The target was the bacterial AbiEi antitoxin C-terminal domain-containing protein.

Target sequence: MRQGLYITVPLEARSSGEWIEDPWVVGSKALAPCYVGGWSACEHWGLTEQIFNEIALVTAKPIRKRRQTIQGTNFRVKAVASDQIFGTKTVWRNQSRVEVSDPSRTVIDMLDDPSFGGGIRHVVHALREYFAEHFDREGLLEYAERRGNRSVYKRLGYLIESRGFASDELTDVCAERMSTGVVDLDPSAPKVGRIVKRWNMRVNVDVSESNE

Starting minibinder: QLFTEADRAREQRYARNLRAGVSRERIEQVIATTISDMAYYRDNPRMQVRARRKLRLLRRFLQ

A model of the two together, with the target as the first chain:
């Protein structure tokens, strides 16, 4: 259910977008500099067919609330340093420019924070589509390095190895670059399950093919 | 046969997610966004097929 100020709009019969403003445009104007990311970028790139009630945005603007309603649209917002606004594409919505994380940045952001990807099960589905249709090795590794969270390499390496998404060469790079501490596969899920020593990771969510 | 099984599983999961957590107003927003994505992908047949499938499922939910 939308909250906040409503603009009375005749059905989308009018010839311009001024009657129903695109939710991506609404968020992008309010939270600039920013980009549409996470599960919302997955929708644009065809990495998912699941619909989320909130639109996911990454902003360099300071925020107090991670969940915001702006002009009746619900947003999940993640604040980052300004130097973390990279790896985006400009998408035109009506006559407005909206920045969207490109496919490689989208999956890196979700491996960095699975909750921003709708949970690790959804991230695995998006990652499979990414490797099938959008794989860019150089971009993927560049963004993983620039993001600076070495847990990304653990999650990426474990997932591509266990699901067979990519070559042993890429898996080896992940193993070389990962950190030594133990992390959860999905930090937002209960801290239960076996530890996979090869990846220094608690596999606290079952991501095998049988649960797709 | 293989594509049929995967497509059915995807559609069933999508339909369950639509029923479980999404308002009518949000569905209407997503329909509008999907139409915009079809314009963005006008020269990409695969993405056009995906968008048309998505619209079909969304419209069934609203009826």
């Amino acid at each position: 259910m939308r909250q906040g100020l409503y603009i009375t709009v005749p059905l989308e019969a009018r010839s311009s977008g001024e009657w129903i403003e695109d939710p991506w445009v609404v968020g992008s104007k309010a939270l600039a500099p920013c980009y549409v990311g996470g599960w919302s970028a997955c929708e644009h790139w065809g990495l998912t067919e699941q619909i989320f009630n909130e639109i996911a945005l990454v902003t360099a603007k300071p925020i107090r609330k991670r969940r915001q309603t702006i002009q009746g649209t619900n947003f999940r917002v993640k604040a980052v340093a300004s130097d973390q606004i990279f790896g985006t594409k400009t998408v035109w919505r009506n006559q407005s420019r909206v920045e969207v994380s490109d496919p490689s940045r989208t999956v890196i952001d979700m491996l960095d924070d699975p909750s921003f990807g709708g949970g690790i099960r959804h991230v695995v589905h998006a990652l499979r589509e990414y490797f099938a249709e959008h794989f860019d090795r150089e971009g993927l590794l560049e963004y993983a390095e620039r993001r600076g969270n070495r847990s990304v390499y653990k999650r990426l390496g474990y997932l591509i190895e266990s699901r067979g998404f990519a070559s042993d060469e890429l898996t080896d790079v992940c193993a070389e670059r990962m950190s030594t501490g133990v992390v959860d596969l999905d930090p937002s899920a209960p801290k239960v399950g076996r530890i996979v020593k090869r990846w220094n990771m608690r596999v606290n969510v079952d991501v095998s093919e049988s649960n797709e | 046969q293989l594509f049929t099984e995967a497509d059915r599983a995807r559609e069933q999961r999508y339909a369950r997610n639509l029923r479980a957590g999404v308002s009518r107003e949000r569905i209407e927003q997503v329909i509008a966004t999907t139409i915009s994505d079809m314009a963005y992908y006008r020269d990409n047949p695969r993405m056009q097929v995906r968008a048309r499938r998505k619209l079909r499922l969304l419209r069934r939910f609203l009826q």

All structures and binding effects here are model predictions, so experiments might show something different.

The first variant, Q29K in the binder's second helix, was predicted to diminish binding relative to the starting design, which served as the reference. Q29 had rested against target P23 and hydrogen-bonded to target T73. With lysine, the binder could not be placed reliably, perhaps because a longer, charged side chain could not stand in for the neutral amide.

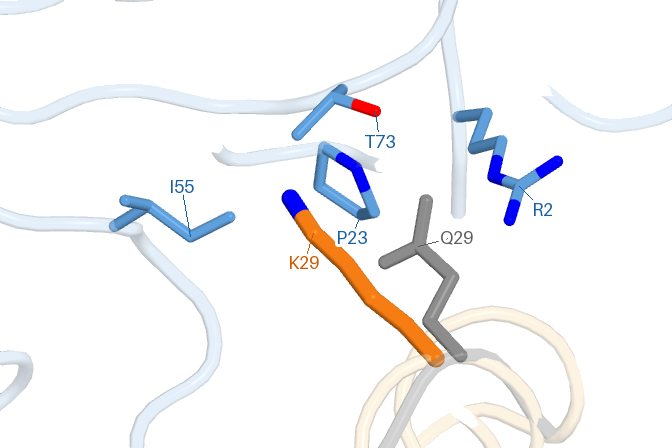
Q29K laid onto the reference pose near target P23 and T73, with the old side chain gray, the new one orange and target residues blue. The close-ups each come from a single predicted structure, whose polar contacts are dashed; the discussion ignores those that don't recur across predictions.

Predicted binding was also reduced by Q29M. Methionine could in principle cover target P23, but it lacks the amide that bonded to T73. Its actual contacts were unclear, since no dependable complex emerged.

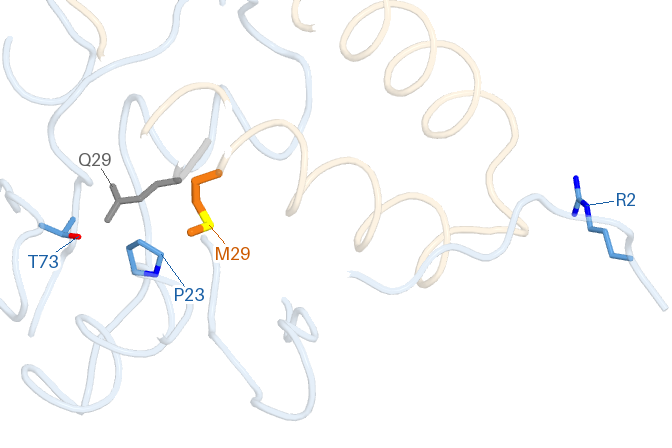
Q29M beside target R2, P23 and T73.

R50G, in the third helix, was predicted to diminish binding. The arginine had formed salt bridges with target E49 and E129 and lain against G46, hydrogen-bonding to its backbone. The variant's placement was uncertain, but glycine offers no side chain to this acidic patch and may also have loosened the helix.

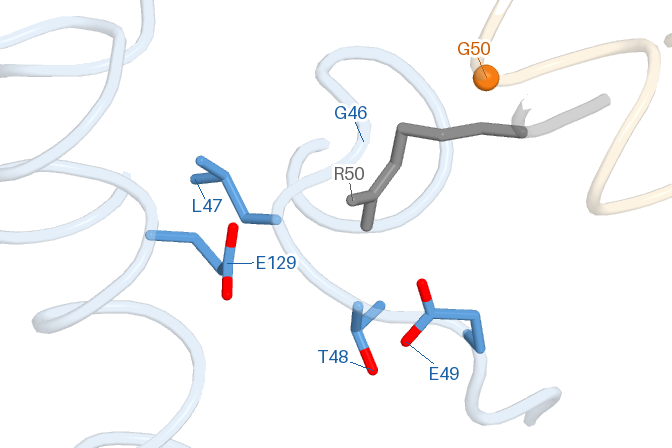
R50G with target G46, E49 and E129.

With R26E, in the second helix, predicted binding was reduced. R26 had donated a hydrogen bond to the backbone of target F52, which a carboxylate cannot do. That loss may explain why the variant found no convincing position on the target.

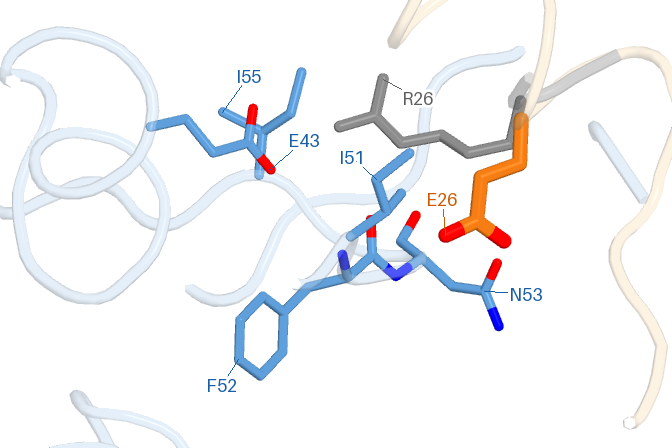
R26E laid onto the reference pose near target E43, F52 and N53.

A32I, also in the second helix, was predicted to boost binding greatly. Alanine had made no consistent contact, whereas isoleucine reached target I20 and D22, and its branched hydrocarbon probably covered surface that a methyl group had left open. Nearby, binder T33 gained contact with target P23, and binder S36 hydrogen-bonded to target D22. Along the third helix, R46 stopped packing against target E133, and R50 lost its hydrogen bond to target G46 and its salt bridge to E129. The gains apparently outweighed those losses, and the A32I variant became the reference.

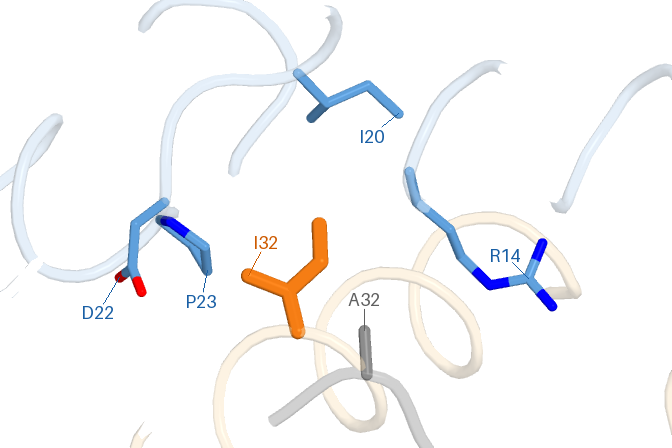
A32I among target R14, I20, D22 and P23.

On that background, N17E in the first helix left predicted binding essentially unchanged. Asparagine had only grazed target Q50 and I51. Glutamate lay more fully against Q50 but gained no salt bridge, and the swap was not kept.

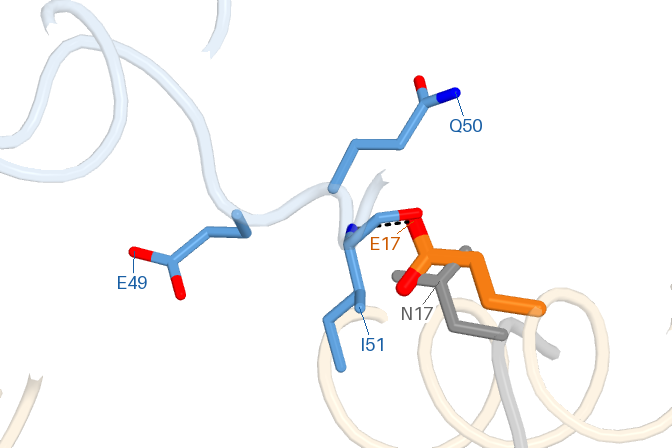
N17E beside target E49, Q50 and I51.

Q29A was predicted to diminish binding sharply. Alanine lost the hydrogen bond to target T73 and hardly reached P23. New contacts elsewhere, from binder R13, T33 and R50 to target E49, W24 and G46 respectively, did not compensate. Together with the lysine and methionine results, this suggested that the site favored glutamine's combination of reach and neutral polarity.

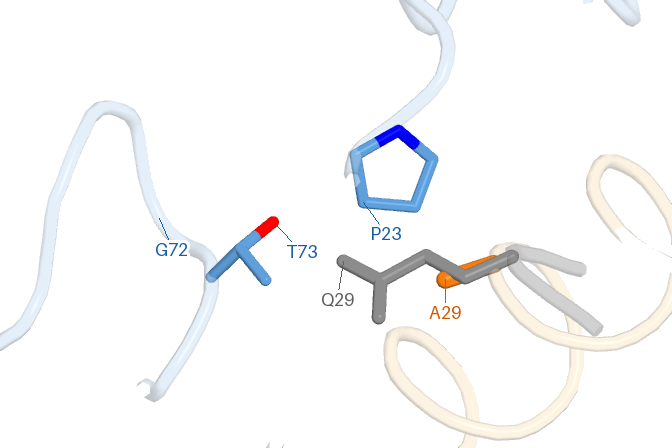
Q29A with target P23, G72 and T73.

Predicted binding was greatly reduced by L58R, in the third helix. Leucine had merely brushed target I51, so lost contact hardly explained the result, and the variant had no well-defined bound position. A charge here may have disturbed the binder's own packing or the hydrophobic surroundings of I51.

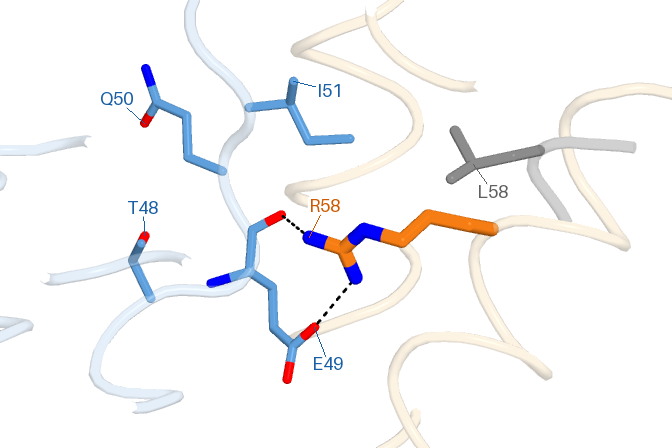
L58R near target T48, E49, Q50 and I51.

L62W, near the binder's C-terminus, was likewise predicted to diminish binding greatly. Neither side chain made lasting contact with the target, yet the binder shifted and its R59 came against target L5. The bulky indole may have altered how the helices sat together, though the contacts did not establish a cause.

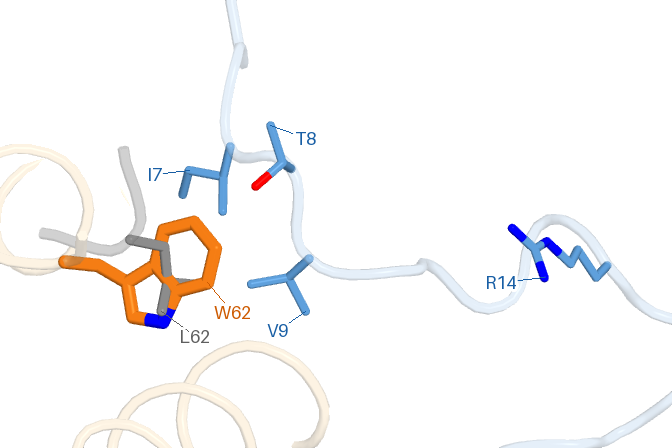
L62W with target I7, T8, V9 and R14.

For Y40R, in the second helix, predicted binding was much reduced. The tyrosine ring had lain against target H44 and V91, and with arginine the complex was no longer reliably modelled. A flexible, charged chain was probably a poor substitute for that broad aromatic face.

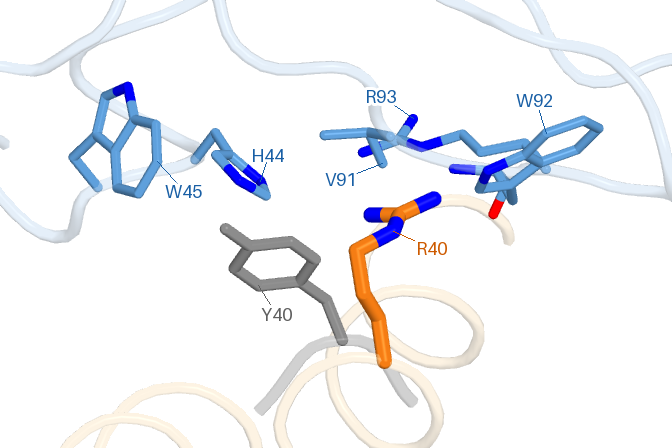
Y40R laid onto the reference pose near target H44, W45, V91 and R93.

R26D was predicted to diminish binding severely. In this reference, R26 both hydrogen-bonded to the backbone of target F52 and leaned on N53. Aspartate, like glutamate earlier, left the binder's position unresolved. Both acids lack arginine's reach and donor groups, and both might be repelled by nearby target E43.

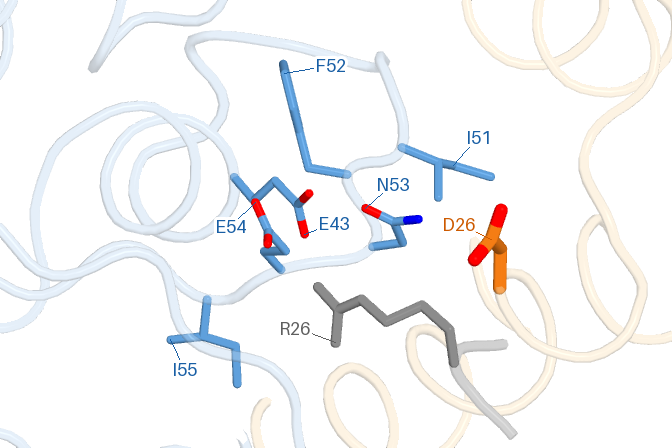
R26D near target E43, F52, N53 and E54.

Predicted binding was about the same after R10A, in the first helix. Arginine had packed against target E49 and formed a salt bridge with it, while alanine made no regular contact. The ion pair apparently contributed little, as is common when water competes for the charges.

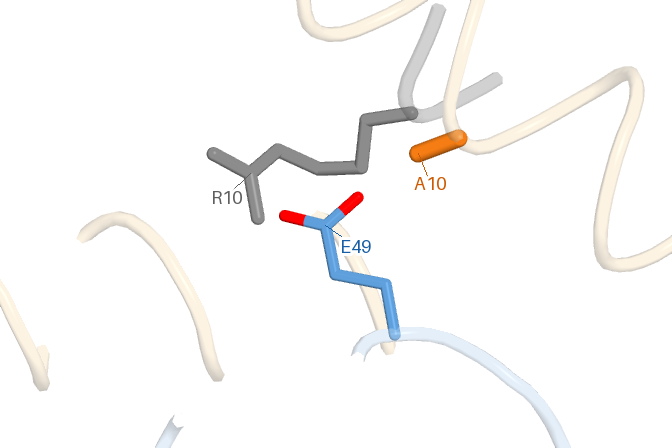
R10A and target E49.

R10Q also left predicted binding unchanged. Glutamine kept contact with target E49 without the salt bridge, and binder R46 regained its packing against target E133, to no evident benefit.

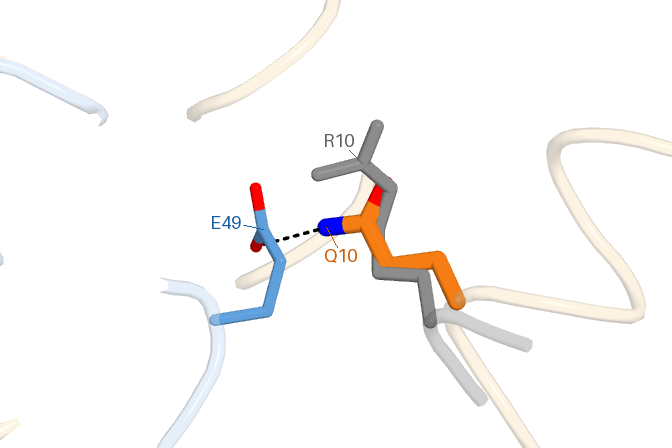
R10Q beside target E49.

Reversing the charge with R10E made no appreciable difference to predicted binding either. Glutamate put a negative charge close to target E49, where it should be unwelcome. Position 10 therefore seemed permissive in this reference, and none of its swaps was carried forward.

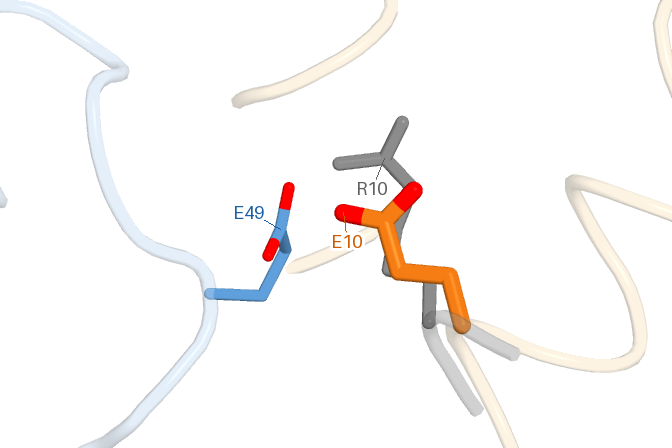
R10E with target E49.

Y40H was predicted to diminish binding strongly. Tyrosine's contacts with target H44 and V91 gave way to an uncertain arrangement of the whole complex. Histidine is aromatic but smaller and more polar, so this result and Y40R both pointed to a need for a large, mostly nonpolar ring.

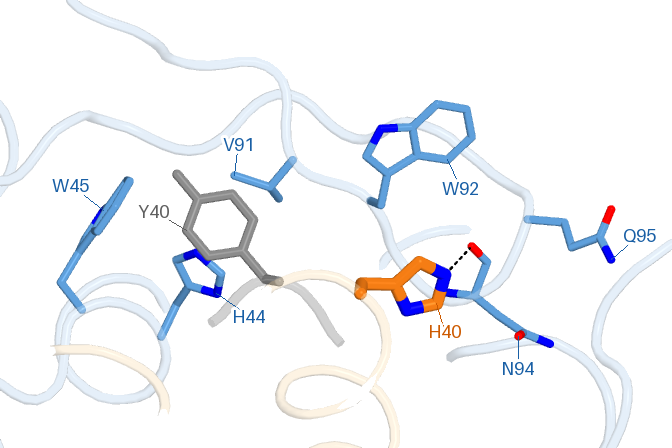
Y40H among target H44, W45, V91 and W92.

With Y41F, one residue along, predicted binding was greatly improved. The tyrosine hydroxyl had hydrogen-bonded to the backbone of target H44. Phenylalanine gave up that bond and settled against both H44 and W45. A hydroxyl must shed water to enter an interface and can constrain its ring's position, so removing it plausibly allowed better aromatic packing.

The salt bridges rearranged too. Binder R10 moved from target E49 to E129 and E133, binder R13 paired with E49, and binder R50 lost its bridge to that residue. A32I/Y41F became the reference.

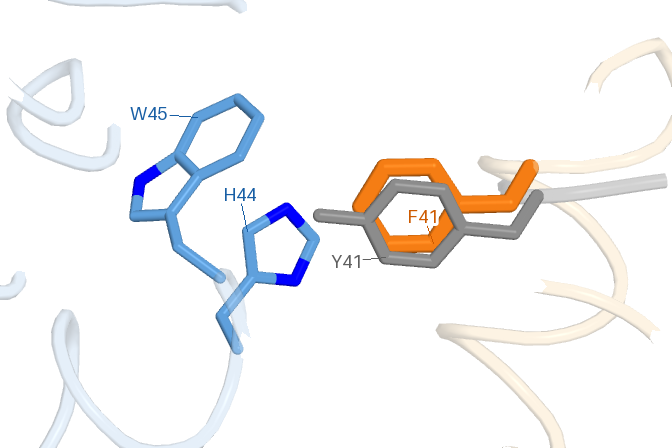
Y41F beside target H44 and W45.

I35M, in the second helix, left predicted binding roughly unchanged. Isoleucine had touched target V9, whereas methionine held no persistent contact, which suggested that this interaction was dispensable. The reference kept I35.

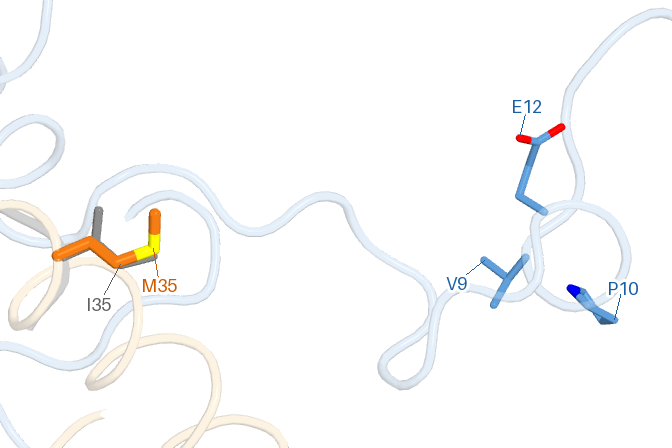
I35M near target V9, P10 and E12.

The best design overall was A32I/Y41F, with a confidently modelled interface and predicted binding greatly improved over the start.

Final sequence: QLFTEADRAREQRYARNLRAGVSRERIEQVIITTISDMAYFRDNPRMQVRARRKLRLLRRFLQ

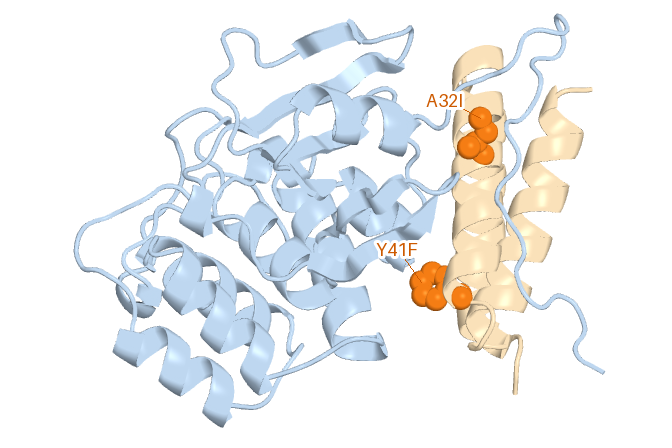
The final complex, with the target pale blue, the binder pale orange and the side chains changed by A32I/Y41F as orange spheres.

Against this target, the predictions favored a binder whose second helix supplied well-fitted nonpolar surface in two places. One was a branched hydrophobic residue at 32, which in the final complex met target E12, I20, D22 and P23. The other was an aromatic pair, with Y40 against target H44, W45 and V91, and phenylalanine rather than tyrosine at 41 against H44 and W45.

Among polar residues, the predictions favored arginine at binder positions 26 and 50, each able to reach the target backbone, at F52 and G46 respectively. Glutamine was preferred at 29, beside target P23, although its hydrogen bond to T73 was absent from the final complex. Binder Y14, L18 and V22 surrounded target I51, and binder D37 engaged target H44 and R93, but these positions were never varied, so their importance remained untested.

Binder positions 10, 17 and 35 tolerated the swaps tried. The predictions argued against acids at 26, lysine, methionine or alanine at 29, arginine or histidine at 40, and glycine at 50. They also favored leucine over arginine at 58 and over tryptophan at 62, even though those leucines had little or no contact with the target.